# Shaping a minibinder for AdhR

A tyrosine, next to an arginine on the same helix, offers its broad ring at the center of this site. The target is AdhR, an HTH-type transcriptional regulator from Alphaproteobacteria, and the binder is a helical miniprotein of 71 residues. All structures and binding outcomes here are computed, not measured.

Target sequence: MRIAEAAARCGLNIATIRYYETKGLIPNVGRGSDGQRRFSPENVDWLTLLYWLRETGMPMKVMQRFAALYAQGDATIADRKQILLTHSKLLAKRRHDLDRCEEILARKLEIYEGELR

Starting binder: DEEIAEAIIELIQRMNPGELIIMKILLRRAFEIADEIYPDDDDENAEEFEEIMEFLFDLQDAVRERSAALQ

Predicted starting complex, target first:
Amino acid sequence: MRIAEAAARCGLNIATIRYYETKGLIPNVGRGSDGQRRFSPENVDWLTLLYWLRETGMPMKVMQRFAALYAQGDATIADRKQILLTHSKLLAKRRHDLDRCEEILARKLEIYEGELR
Amino acid sequence: DEEIAEAIIELIQRMNPGELIIMKILLRRAFEIADEIYPDDDDENAEEFEEIMEFLFDLQDAVRERSAALQ
Repeated sequence: MRIAEAAARCGLNIATIRYYETKGLIPNVGRGSDGQRRFSPENVDWLTLLYWLRETGMPMKVMQRFAALYAQGDATIADRKQILLTHSKLLAKRRHDLDRCEEILARKLEIYEGELR
Repeated sequence: DEEIAEAIIELIQRMNPGELIIMKILLRRAFEIADEIYPDDDDENAEEFEEIMEFLFDLQDAVRERSAALQ
């Protein structure tokens, strides 16, 4: 698929996908006979992972390190796992904070519904 | 220019929450403008594009770091 369709499917803008390719973050991006970038389903799955890692707060330097390790193959699995575990711990903390926020909001809404009666 | 970029990043580290909200809005628009200025076929400006995108991501990370420090 072309870059505009890949962008729509994975949630990244076109400039971000181009930048990721230029920095070597996307393996095996092809070119069609027209010279335009062609993205495989595997490319889109990878881009979707990068989108959510970035959207949930992974710094760009960490993203670049993760992709560089991935390109080196199986020798780096332990390092890649550690990067994802660190990010997962941050996500778990944010989920906990959101749960606490929802509890507080629910109590506030109960008070306001009692007042509107 | 790297010196200007570093100075802007240092300014972000001093921003209050209201200033950070404005920076987030401006950064969102800057990424949209990059899509408009640099079409996917434009190899003529490849070095400029890469420098601009590197700068935009550095700013976004600085804003995210400052926002986390204020919580």

The binder's third helix lies across the target's Y19 and reaches R54 and M60. Its second helix meets target residues N13 to A15, and the connecting loop passes the target's R18. Each step edits the parent sequence, meaning the best design so far, and is compared with it.

## 1. F49->Y/M53->H/D61->M

With F49->Y/M53->H/D61->M, the design is predicted to bind worse. In the parent's third helix, F49 and M53 cover the target's A15 and Y19, while D61 forms a salt bridge with the target's R54. The edits bring polar groups to a nonpolar contact and remove that charge pair. The variant cannot be placed reliably, and no single edit can be blamed.

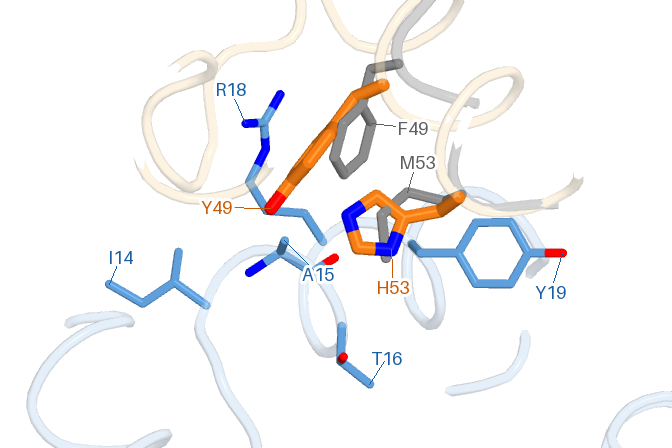
F49->Y and M53->H on the parent's pose near the target's A15, R18 and Y19, with old side chains gray, new ones orange and target residues blue. Only one of the repeated predictions is pictured each time, with dashes for its possible hydrogen bonds; the discussion ignores those that don't recur across predictions.

## 2. D35->E/R64->N

Computed binding goes down with D35->E/R64->N. The binder's D35, in the second helix, accepts hydrogen bonds from the target backbone at I14 and A15. Its R64, in the third, bonds to the backbone of the target's R54 despite their like charges. Lengthening one side chain and shortening the other may spoil both fits, though the new pose is too uncertain to tell.

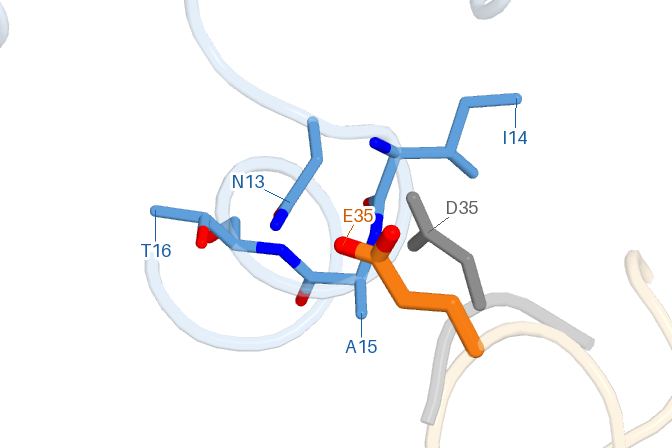
D35->E on the parent's pose beside target residues N13 to T16.

## 3. D61->V

The single edit D61->V is disfavored by the calculation. Valine can supply neither the aspartate's salt bridge to the target's R54 nor its hydrogen bond to the backbone of the target's M60. No dependable pose emerges. Together with the methionine in step 1, this suggests that a nonpolar side chain is a poor substitute here.

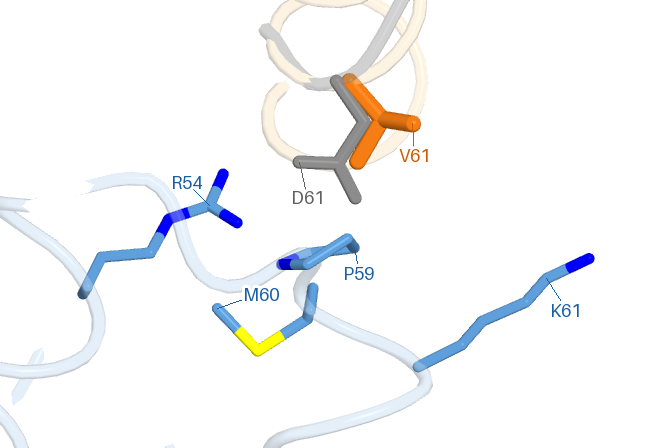
D61->V on the parent's pose near the target's R54, P59 and M60.

## 4. D35->W/M53->Q/F57->M

The variant D35->W/M53->Q/F57->M is expected to be a weaker binder. In the parent, F57 extends from the third helix to the target's Y19, R54 and M60. The edits remove that ring, make neighboring position 53 polar, and put a bulky group where D35 meets the target backbone. Any of these could matter, and the binding mode is unresolved.

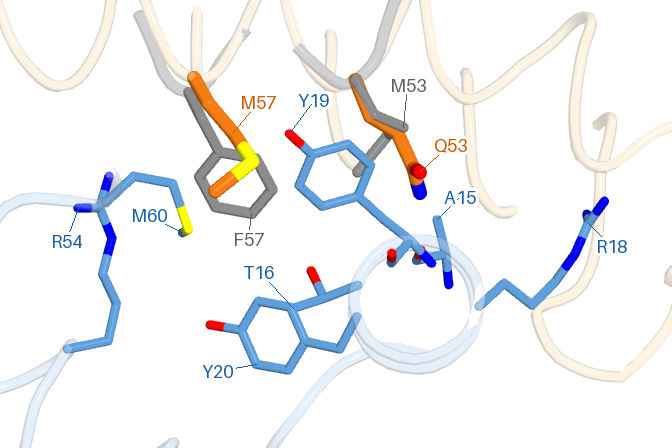
M53->Q and F57->M on the parent's pose near the target's A15, Y19, R54 and M60.

## 5. F57->W

Predicted binding is reduced by F57->W alone. Tryptophan is still aromatic, yet the complex no longer has a trustworthy arrangement. The space among the target's Y19, R54 and M60 may suit the size and shape of a phenyl ring better.

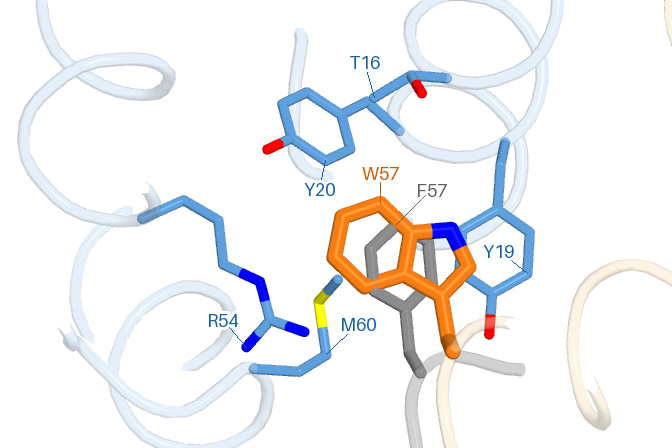
F57->W among the target's Y19, Y20, R54 and M60.

## 6. F31->S/D35->L/M53->G

The combination F31->S/D35->L/M53->G is predicted to bind worse. The binder's F31, in the second helix, only grazes the target's N13 and T16, so the other edits look more costly. Leucine cannot make D35's hydrogen bonds, and glycine removes the side chain covering the target's A15 and Y19. Without a reliable pose, this remains an inference.

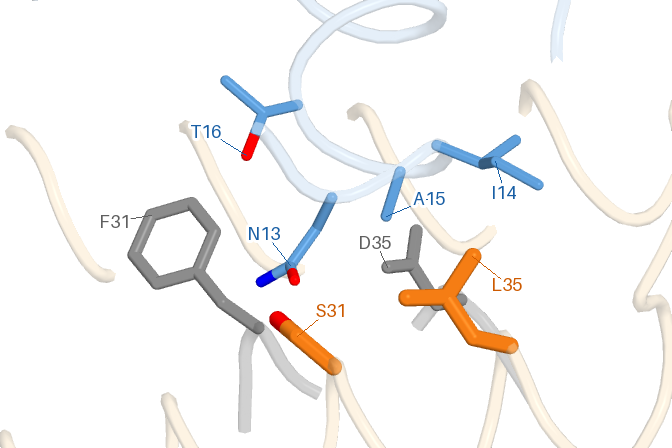
F31->S and D35->L beside target residues N13 to T16.

## 7. D35->N/D42->N

With D35->N/D42->N, predicted binding is improved. The binder's N35 stays against the target's N13 and A15 and keeps the hydrogen bond to the A15 backbone, though not the one to I14. Asparagine preserves aspartate's size and polar character, a combination that glutamate, tryptophan and leucine lack.

In the binder's loop, position 42 goes from slight contact with the target's R18 to a hydrogen bond through its own backbone. The loop also shifts: D40 replaces P39 as a backbone partner for R18, and D41 takes over from D40 against the target's I3. The two edits share the credit, and both enter the parent sequence.

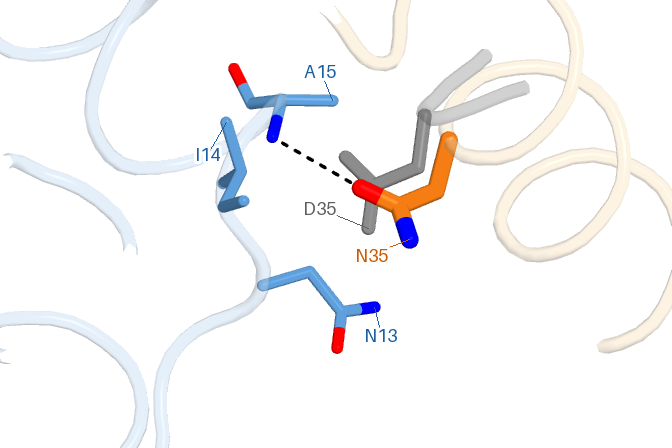
D35->N beside the target's N13, I14 and A15.

## 8. E50->K/E54->V

Computed binding drops sharply with E50->K/E54->V. In the parent's third helix, E50 rests against the target's T22, while E54 hydrogen-bonds to the target's Y19 and pairs with K23. The edits remove two acids and put a positive charge near that lysine. This plausibly explains why no convincing complex forms.

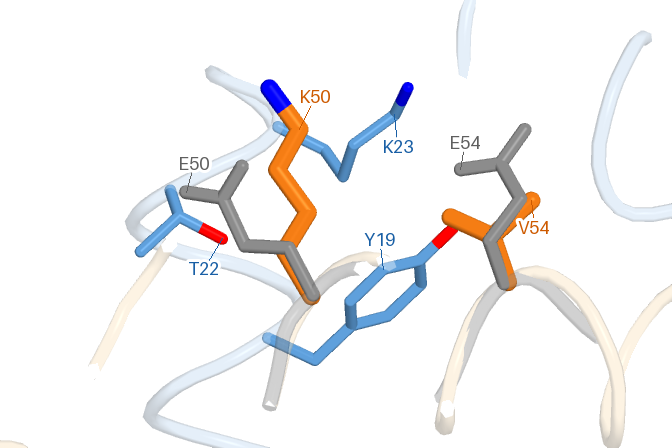
E50->K and E54->V on the parent's pose facing the target's Y19, T22 and K23.

## 9. E50->V/E54->P

The variant E50->V/E54->P is expected to be a much weaker binder, and its placement is uncertain. The same acids disappear, now without an added positive charge, so repulsion from the target's K23 cannot explain both results. The lost glutamates are the common factor, although proline may also distort the binder's helix.

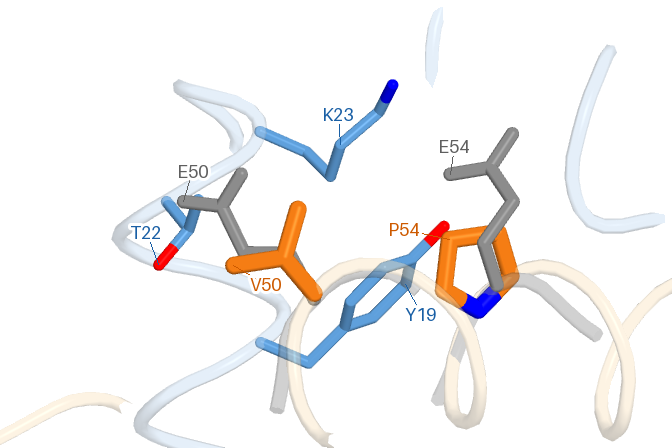
E50->V and E54->P near the target's Y19, T22 and K23.

## 10. F49->L

The edit F49->L is favored by the calculation. Phenylalanine contacts the target's A15, R18 and Y19, whereas leucine keeps only R18. The binder's M53 also loses the target's A15, and its Y38 loses a backbone bond to R18. In exchange, the binder's E50 gains contact with the target's Y19 and a salt bridge to K23. A smaller nonpolar side chain may let the third helix settle more favorably. L49 is carried forward.

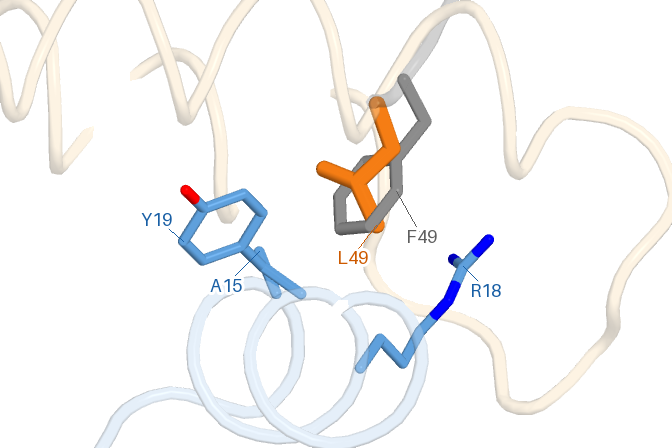
F49->L beside the target's A15, R18 and Y19.

## 11. N42->G/E54->S/Q60->P

Predicted binding is greatly reduced by N42->G/E54->S/Q60->P, with no reliable pose. Serine cannot reproduce E54's salt bridge to the target's K23. Proline removes Q60's hydrogen bond to the target's R54 and may bend the third helix. Glycine could loosen the binder's loop where it meets the target's R18. These effects cannot be separated.

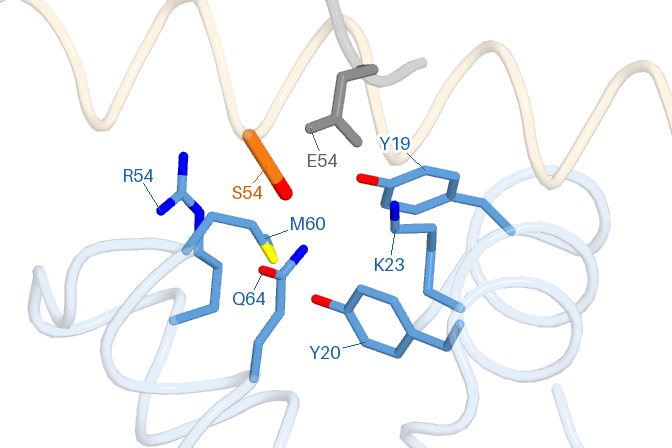
E54->S on the parent's pose near the target's Y19 and K23.

## 12. E54->F/R64->V

The pair E54->F/R64->V is predicted to bind far worse. The binder adopts a different pose, with F54 against the target's R18, Y19 and T22, and V64 against its G57 and P59. The salt bridge from position 54 to the target's K23 is gone, as is the bond from position 64 to the target's R54 backbone. The new nonpolar contacts apparently do not compensate.

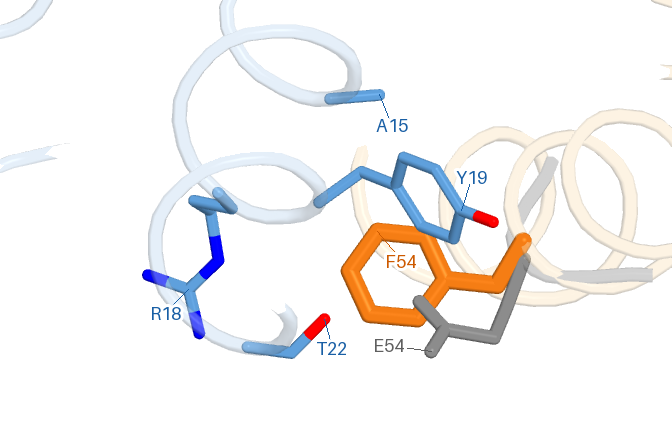
E54->F, with the parent laid onto the new pose, near the target's R18, Y19 and T22.

## 13. N42->H/A46->L

The calculation strongly disfavors N42->H/A46->L. The binder's N42 bonds through its backbone to the target's R18, and A46, early in the third helix, lightly brushes the target's R18 and T22. Two larger side chains with no negative charge may crowd the arginine, but the pose is too doubtful to confirm this.

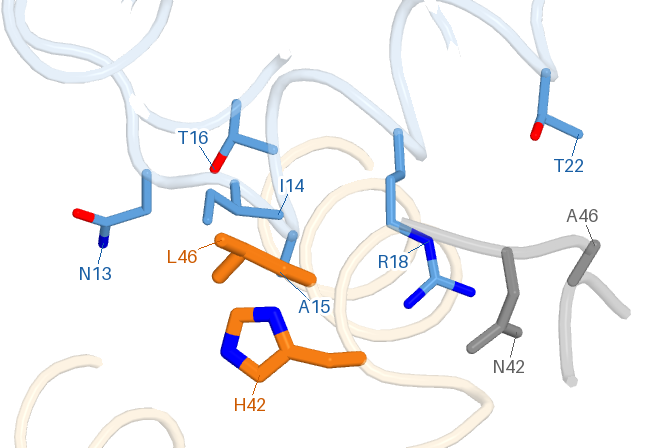
N42->H and A46->L on the parent's pose near the target's R18 and T22.

## 14. I22->V/Y38->F/A46->E

Computed binding goes up with I22->V/Y38->F/A46->E. The binder's E46 forms salt bridges with the target's R18 and R37, despite lying near its E21. The binder's L49 and M53 also regain the target's Y19 and A15, respectively.

In the second helix, position 22 makes no consistent target contact before or after, and position 38 remains at the fringe of the interface. The new charge pairs are the likeliest explanation, and would account for glutamate suiting a position where leucine may not. No variant isolates that edit, and all three are kept.

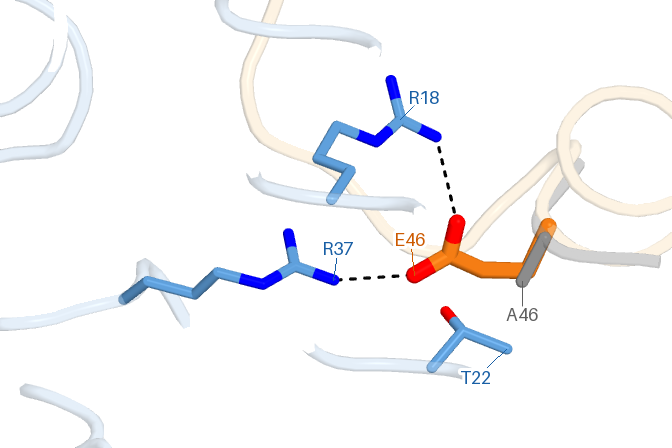
A46->E near the target's R18, T22 and R37.

## 15. P39->G/E47->D

The variant P39->G/E47->D is expected to be a stronger binder. In the loop, G39 skims the target's I14 and A15, where proline skimmed only I14. Position 47, in the third helix, has no lasting target contact with either acid.

The binder's N35 now bonds to the target backbone at both I14 and A15, while its D41 loses contacts with the target's R37 and its N45 loses a bond to R18. A more flexible loop may help seat N35, but these trades do not clearly explain the gain. Both edits join the parent sequence.

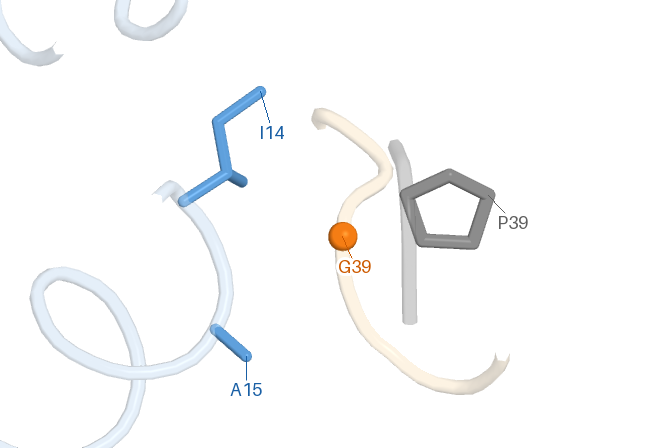
P39->G beside the target's I14 and A15.

## 16. D40->Q

Predicted binding is essentially unchanged by D40->Q. Either residue bonds to the target's R18 through the binder's backbone, which probably explains why the side chain matters little. The parent sequence keeps D40.

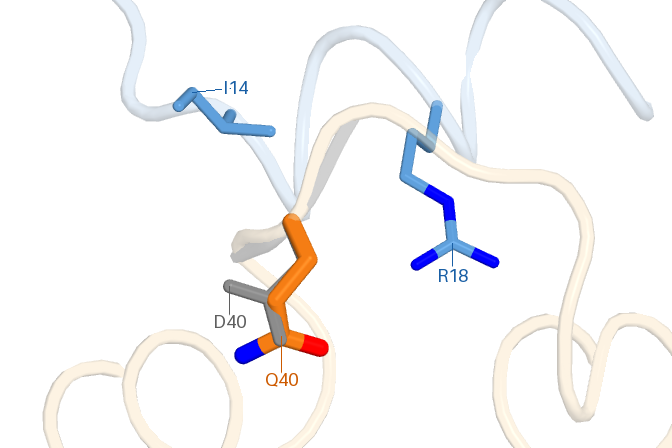
D40->Q near the target's I14 and R18.

## What the target favors

The best design comes from step 15 and is predicted to bind far better than the start. It carries I22->V/D35->N/Y38->F/P39->G/D42->N/A46->E/E47->D/F49->L, and its interface is modelled with confidence.

Final binder: DEEIAEAIIELIQRMNPGELIVMKILLRRAFEIANEIFGDDNDENEDELEEIMEFLFDLQDAVRERSAALQ

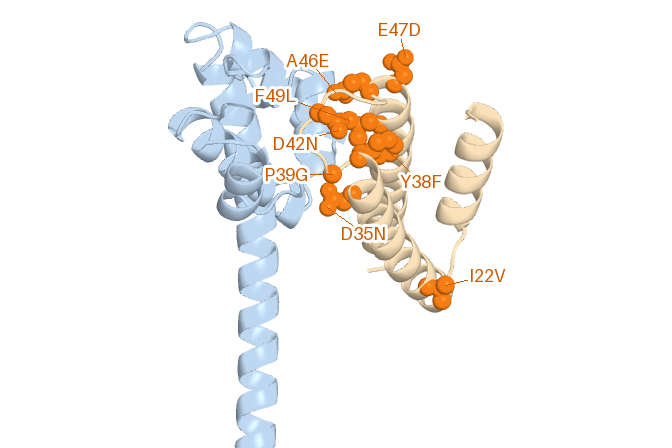
The final complex, with the target pale blue, the binder pale orange and side chains that differ from the start as orange spheres.

The predictions favor a nonpolar center of well-fitted side chains. The binder's L49, M53 and F57 cover the target surface from A15 through Y19 to M60. Single edits prefer leucine to phenylalanine at 49, and phenylalanine to tryptophan at 57.

Around that center, the favored design answers positive charges with acids. Its E46 pairs with the target's R18 and R37, E50 and E54 with K23, and D61 with R54. Loop residues D41 and D43 add salt bridges to the target's R2, R31 and R37. Only the acid at 61 is tested alone, but every variant lacking E54 is predicted to bind far worse.

Polar contacts complete the fit. A compact N35 meets the target backbone at I14 and A15, the binder's loop offers its backbone to the target's R18, and the binder's Q60 and R64 bond to the target's R54. The predictions argue against extra bulk at 35 or 57 and against losing the acids at 54 or 61. On evidence from combined edits only, they also discourage polar residues or glycine at 53 and proline within the third helix.